# Mutational analysis of a minibinder against fluoroacetyl-CoA thioesterase

The starting design was a 68-residue minibinder that lay with one strand and a helix against fluoroacetyl-CoA thioesterase from Pseudomonadota. All structures and binding outcomes described here were predicted computationally, and none was measured.

Target sequence: MNFSTLEAGIAATERHLIVDKQRTISFLGEDLRIYATPRLVNDIEQTCLDYLLTFLDEGENTVGAAVDIRHVGATLLGMSVSIVATVTRVEGRSVTFNVEVRDDVELVATAAHTRVVVNVAKLRSRVQAKAEAAAAGEVEDGVLSPSQFAASR

Starting design: DDDFDIRLTVTIDLDGNVTLKATSASGRSETMAFKLPLEDEEAYRNLFKYIAPELERFYEDFFRRYLF

Predicted structure:
Amino acid sequence: MNFSTLEAGIAATERHLIVDKQRTISFLGEDLRIYATPRLVNDIEQTCLDYLLTFLDEGENTVGAAVDIRHVGATLLGMSVSIVATVTRVEGRSVTFNVEVRDDVELVATAAHTRVVVNVAKLRSRVQAKAEAAAAGEVEDGVLSPSQFAASR
Amino acid sequence: DDDFDIRLTVTIDLDGNVTLKATSASGRSETMAFKLPLEDEEAYRNLFKYIAPELERFYEDFFRRYLF
């Protein structure tokens, strides 16, 4: 990974979308199809994930460590949305974004989102070793660090 | 609008433990936790897509109870 160009408060990405039916709350009836918070969270994750991929090396990925969103505006089916994610903090393998979400009318959400860079092979190996230790009835001694984190396959 | 005002927090730790928390404008809250299988790289990379059924069920239950 190379995060040298991720200047806090400056480095940013933007995604535009139209709220489709699958993104709406399905349980309130057809006349109240509004952008569902879980779908907005997924769109925020994808926005930040896709941005960070351009700074990663082969065999690296990111995992979502946290999302904290406040969703205060209803956006209807068919309306346009902008998601602006600005880097606010880079600490080693951890990147935190401030996110502002607007529809055609107003600011509808704010969020904080943290992603952690992982080495896929290292996480797989660590998970395997932990599973083997648990099967043997032993407890692992060490506290794992983010640098030991690797995604499964 | 006061009626559509939700705070949603999702966290995941290194062991794949996921915690969901929702809070309404009036301060009503619910929490749910579960463990993500560690054998699936796609799940880690696209956590919200992978947990979508659980997250949406949690959100729907919360919304019906406290926002309507």

The binder's first strand extended a target sheet, with I6, L8, V10 and I12 making backbone hydrogen bonds to target H71, I69, V67 and A65. Along the binder's helix, E41 and R45 met target R124 and N61, F48 rested on target V41, E45 and V67, and Y59 and F63 covered a patch around target I25, F27 and P38.

Each design was made from the working design, the best found so far, and its mutations were kept only if it scored above that design.

## 1. I6S, L8I, E41T and R45N

I6 and L8 had paired with the target strand, E41 had formed a salt bridge with target R124, and R45 had leaned on target N61. Computed binding went down sharply. The strand pairing survived, T41 met target L123, R124 and V127, and N45 hydrogen-bonded to target N61. However, I8 no longer packed against target I69, and binder Y59 and F63 also lost contacts, so poorer hydrophobic packing may have been responsible.

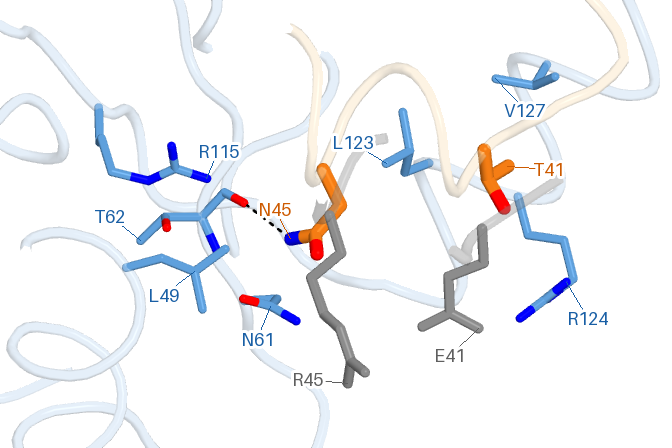
R45N and E41T near target N61 and R124, with old side chains gray, new ones orange and target residues blue. In every panel, a dashed line is a polar contact in that particular model; the text follows the consensus of the predictions, so the two can differ.

## 2. T11W and E60T

On the strand, T11 had grazed target A65 and A66, while helical E60 had rested on target F27. This design scored below the working design. W11 gained no real packing despite its size, and T60 still touched target F27, so the contacts did not explain the decline.

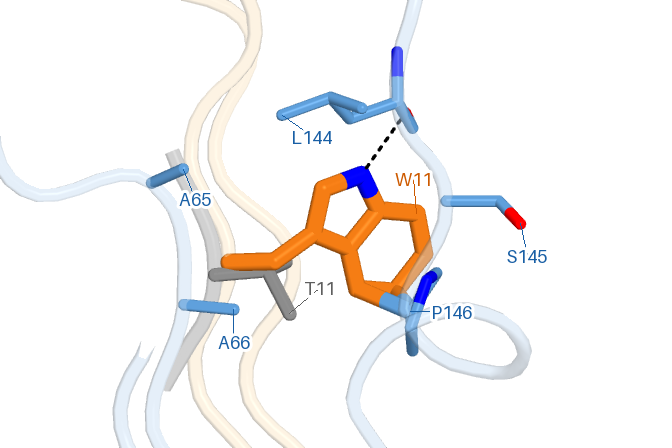
T11W beside target A65 and A66.

## 3. I6S, I12L, Y44T and F48R

I6 and I12 had held the ends of the strand pairing, Y44 had brushed target V63, and F48 had covered target V41, E45 and V67. The design scored far below the working design and could not be placed reliably on the target. A charge in the partly nonpolar site of F48 was one possible cause.

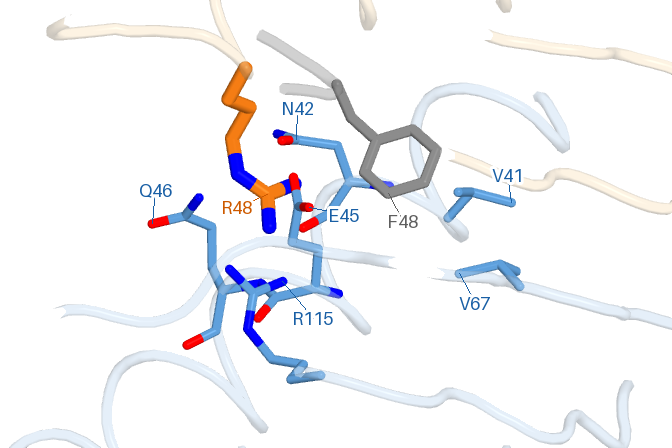
F48R overlaid on the working design's pose, near target V41, E45 and V67.

## 4. I6E, L14I, E39D and E41D

I6 had paired with target H71 and E41 with target R124, whereas loop residues L14 and E39 had hardly reached the target. Computed binding went down steeply. D41 kept the salt bridge, I14 met target R126, and E6 added a hydrogen bond to target T37. Binder Y59 lost target A36, perhaps disturbed by the new carboxylate nearby.

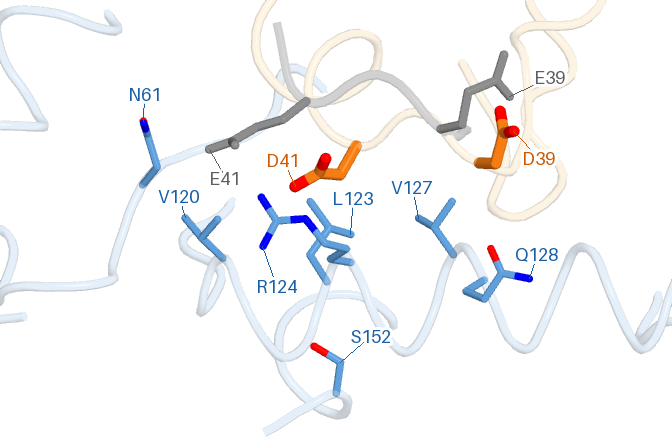
E41D and E39D near target L123, R124 and V127.

## 5. L8F and E56M

L8 had packed against target T37 and I69, and E56 had touched target P38 while forming a salt bridge with target R39. Computed binding was essentially unchanged. F8 kept the leucine's partners, and M56 lay across target A36, P38 and R39, where added packing may have offset the lost charge pair.

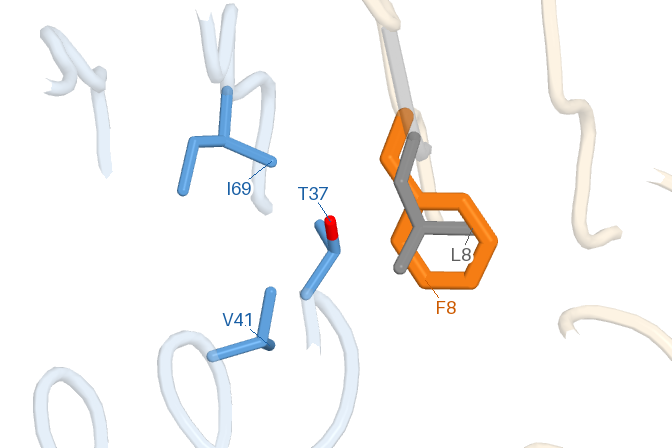
L8F among target T37, V41 and I69.

## 6. E41D and R64M

At opposite ends of the helix, E41 had paired with target R124 and R64 had lain on target F27. The design scored level with the working design. D41 retained the salt bridge and added target L123, while M64 stayed on target F27, so both apparently filled the old roles.

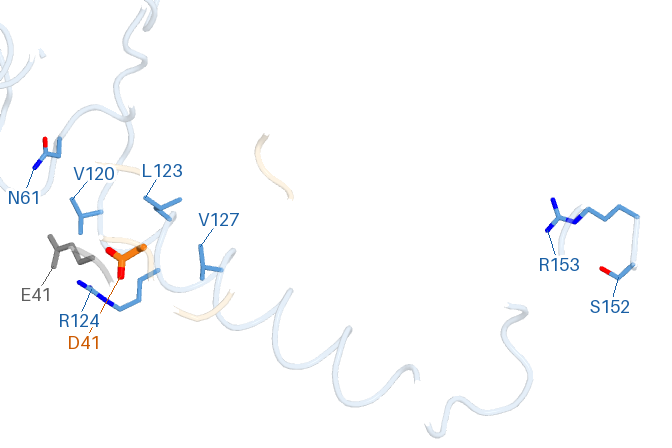
E41D beside target L123 and R124.

## 7. D40V, L55K, Y59L and R64E

D40 had been peripheral, while L55 had touched target P38 and R64 target F27. Y59 had nestled among target I25, A36, T37 and P38, hydrogen-bonding to the threonine. Computed binding went down heavily, and no dependable bound arrangement emerged. Removing the tyrosine while placing a charge nearby plausibly disrupted this largely nonpolar patch.

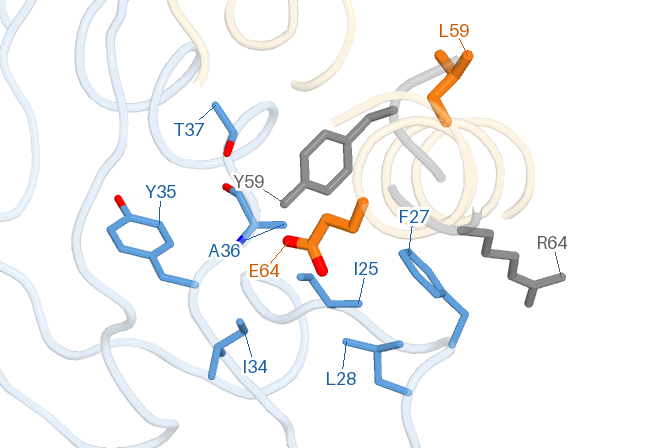
Y59L and R64E overlaid on the working design's pose, near target I25, F27 and T37.

## 8. L8E, L14F, E39P and Y59H

L8 and Y59 had both packed against target T37, while L14 and E39 had made only glancing contacts. The result scored far below the working design. E8 kept its backbone pairing but lost its packing, and H59 lost target I25, A36 and the hydrogen bond. These losses probably outweighed the new contact of F14 with target V63.

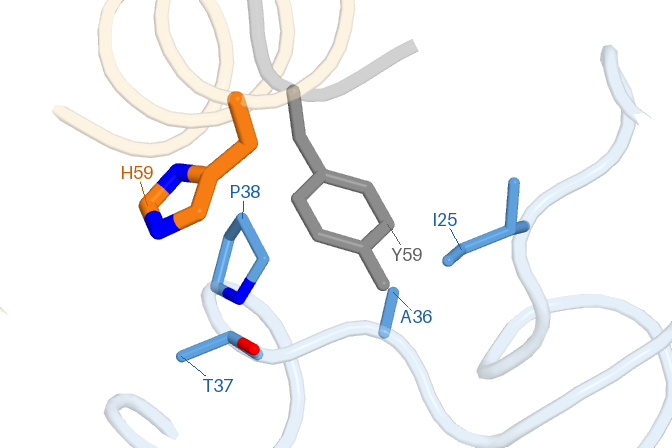
Y59H among target I25, A36, T37 and P38.

## 9. T9I, T11L, D40S and R45L

T9 and T11 had skimmed the target strand, D40 had been peripheral, and R45 had leaned on target N61. Computed binding went up, and all four mutations entered the working design. I9 now packed against target D68, L11 against target A66, and L45 against target N61 and L123. The added nonpolar contact probably outweighed a lost hydrogen bond between binder N46 and target Q46, although no mutation could be credited alone.

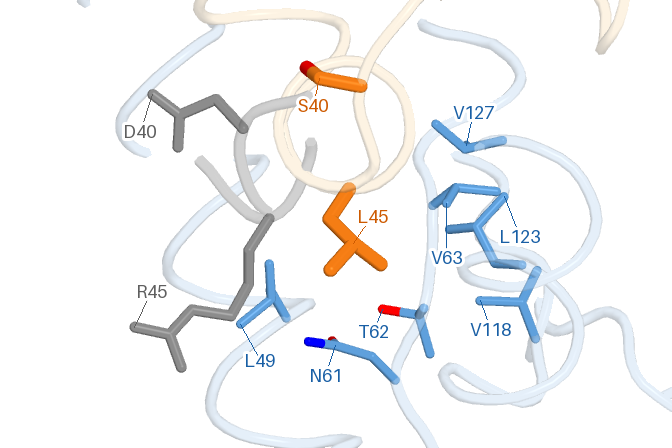
R45L and D40S near target N61, L123 and V127.

## 10. L14Y, L38S, L45Q and E56R

L14 and L38 had sat at the interface's edge, L45 had spanned target N61 and L123, and E56 had paired with target R39. This design scored far below the new working design. Y14 reached target S145, but Q45 and R56 made only faint contacts, and binder Y59 lost its hydrogen bonds to target T37. Lost leucine packing and a charge reversal near target R39 were both plausible causes.

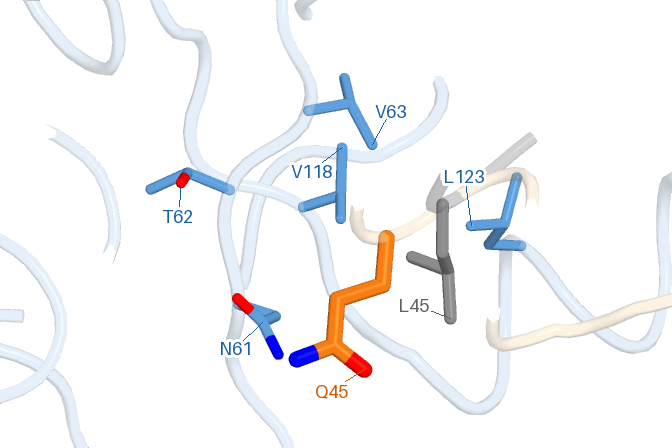
L45Q near target N61, V63 and L123.

## 11. L45K and R64D

L45 had contacted target N61 and L123, and R64 had lain on target F27. Computed binding went down. K45 scarcely engaged the target, D64 had no stable partner, and binder F63 lost target L28. The new charged side chains seemed poorly suited to covering these nonpolar surfaces.

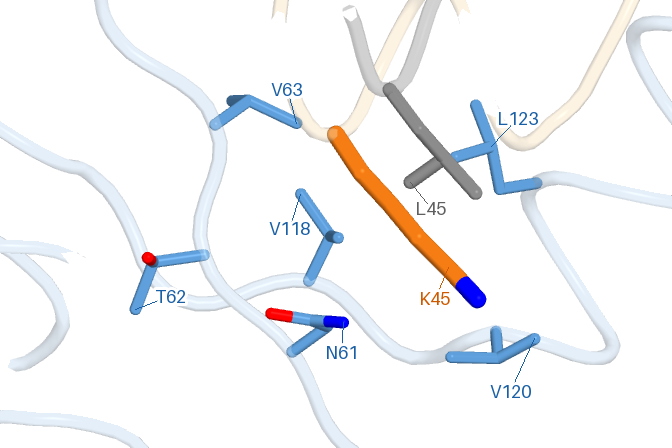
L45K near target N61, V120 and L123.

## 12. D1S and D5E

In the N-terminal loop, D1 had been free of the target and D5 had formed a salt bridge with target R70. The design scored about even with the working design. S1 remained free, and E5 traded the bridge for packing against target V72, suggesting that this charge pair was replaceable.

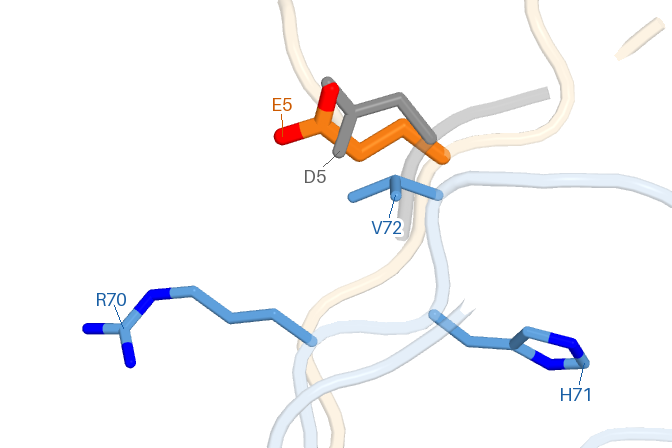
D5E beside target R70, H71 and V72.

## 13. D1S and Y44V

D1 had lacked a partner, whereas Y44 had rested on target L123 and V127. Computed binding held steady. V44 kept only target L123, and farther along the binder's helix Y59 gained target F27 as F63 lost target I25 and L28. The ring at position 44 appeared dispensable.

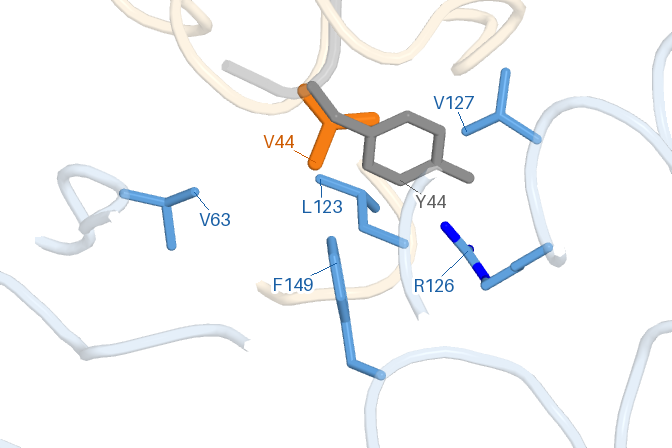
Y44V beside target L123 and V127.

## 14. T19Q, L45A, F48N and E56T

T19 had lain outside the interface. L45 had touched target N61 and L123, F48 target V41, E45, V67 and H113, and E56 target P38 and R39. Computed binding went down sharply. A45 and T56 hardly reached the target, N48 kept only target E45, and binder Y59 lost its hydrogen bonds. Shortening three side chains probably left the helix poorly supported.

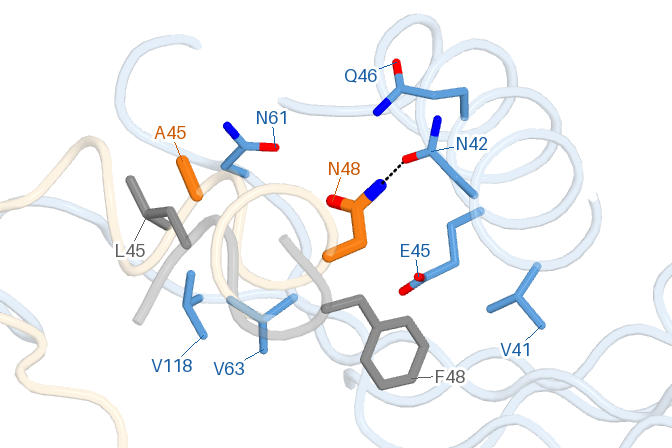
F48N and L45A near target V41, E45 and N61.

## 15. F48D and Y59D

F48 had filled the site around target V41 and V67, and Y59 the site around target I25 and T37. The pair scored below the working design. D48 only brushed target N42 and E45, and D59 kept just target P38. Short, charged aspartates presumably could not replace the rings' broad surfaces.

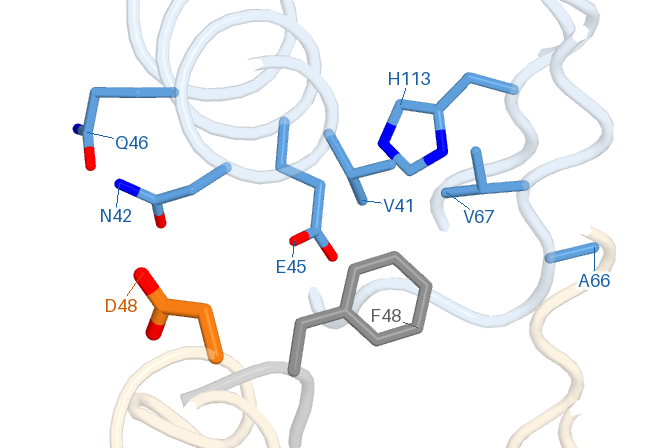
F48D among target V41, E45, V67 and H113.

## 16. L8F and F48L

L8 had packed against target T37, and F48 had reached target V41, E45, V67 and H113. Computed binding went down. F8 added packing against target I69, but L48 fell short of target V67 and H113. Since L8F had been tolerated in design 5, loss of the ring at position 48 was the likelier cause.

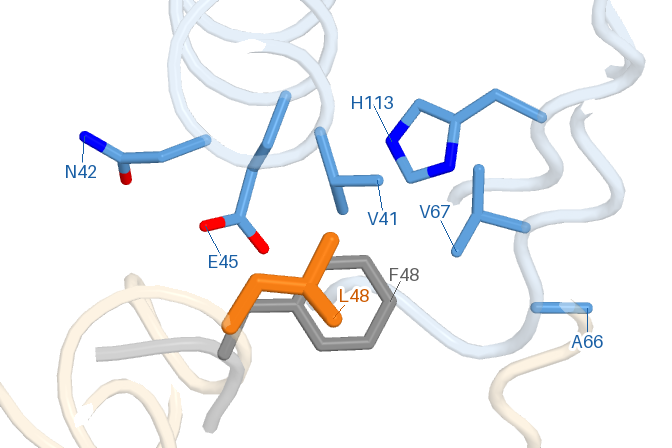
F48L among target V41, E45, V67 and H113.

## 17. D5W, L8F, Y44M and Y59W

D5 had paired with target R70, L8 and Y59 had shared target T37, and Y44 had touched target L123 and V127. This design scored below the working design. F8, M44 and W59 largely preserved their contacts, but the binder shifted. W5 settled on target I34, H71 and A74 while binder F4 lost most of its partners, suggesting that the two rings competed for one site.

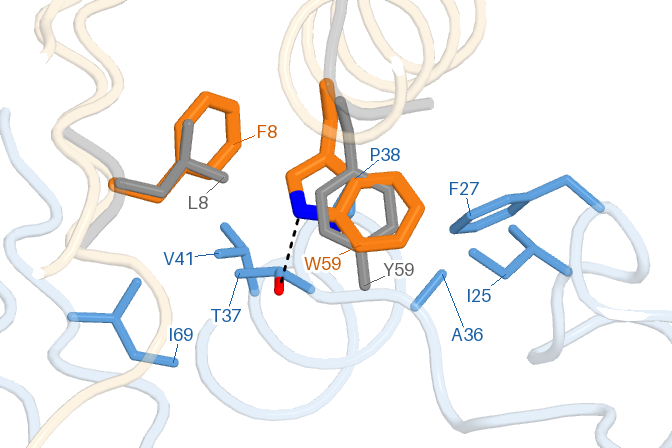
Y59W and L8F near target I25, T37, P38 and I69.

## 18. F63Y and R64Y

F63 had covered target I25, F27 and L28, with R64 also on target F27. Computed binding went down. Both tyrosines touched only target F27, and binder D5 lost its salt bridge. A hydroxyl at position 63 may have fitted poorly in this hydrophobic patch, though its effect was not isolated.

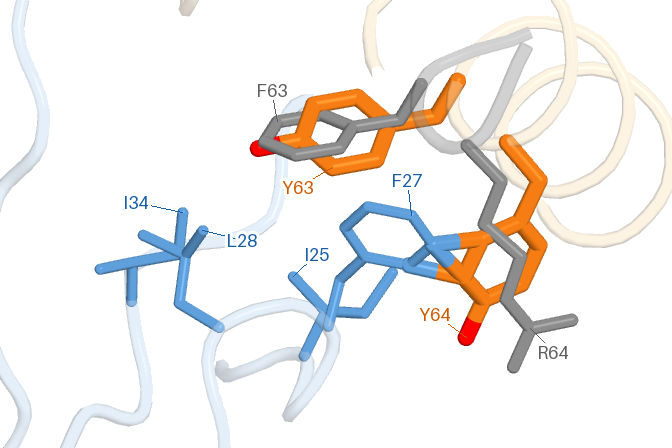
F63Y and R64Y beside target I25, F27 and L28.

## 19. E41A and Y44V

E41 had formed a salt bridge with target R124, and Y44 had rested on target L123 and V127. The design scored above the working design and replaced it. A41 packed against target L123 and R124, and V44 against target L123. Binder E42 took over the salt bridge, while L45 gained target V120. Smaller side chains may have let the helices fit more closely. Because design 13 had carried Y44V without benefit, the gain probably required E41A, alone or in combination.

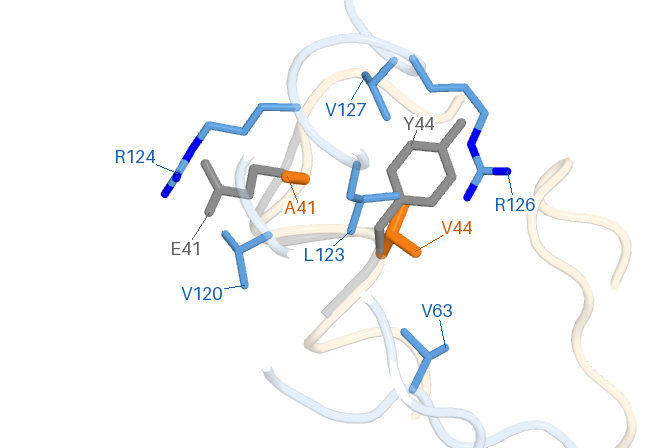
Y44V and E41A near target V120, L123 and R124.

## The best design and what the predictions favored

Design 19 was the best overall and scored above the starting design, carrying T9I, T11L, D40S, E41A, Y44V and R45L.

Final sequence: DDDFDIRLIVLIDLDGNVTLKATSASGRSETMAFKLPLESAEAVLNLFKYIAPELERFYEDFFRRYLF

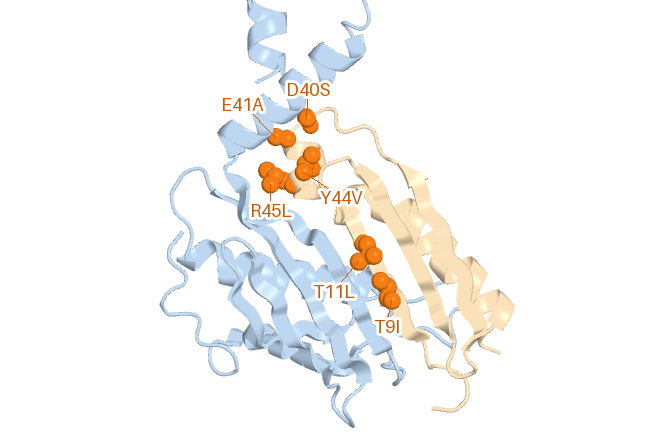
The final complex, with the target pale blue, the binder pale orange and side chains that differ from the start as orange spheres.

The predictions favored a binder strand paired through positions 6, 8, 10 and 12 with target H71 to A65, with nonpolar side chains there and at 9 and 11. Just before it, F4 covered target I34 and H71. On the binder's helix, they favored small residues at 41 and 44 and leucine at 45 against target L123, with acids at 42 and 56 facing target R124 and R39, although methionine was tolerated at 56. The apparent anchors were aromatic: F48 against target E45 and V67, Y59 at target T37 and P38, and F63 over target I25, F27 and L28.

Computed binding went down in every design that replaced one of these three rings, made position 6 or 8 polar, exchanged L45 for a small or polar residue, or crowded F4 with tryptophan. These appeared to be the changes to avoid, though mutations always came in groups and individual contributions remained inferences.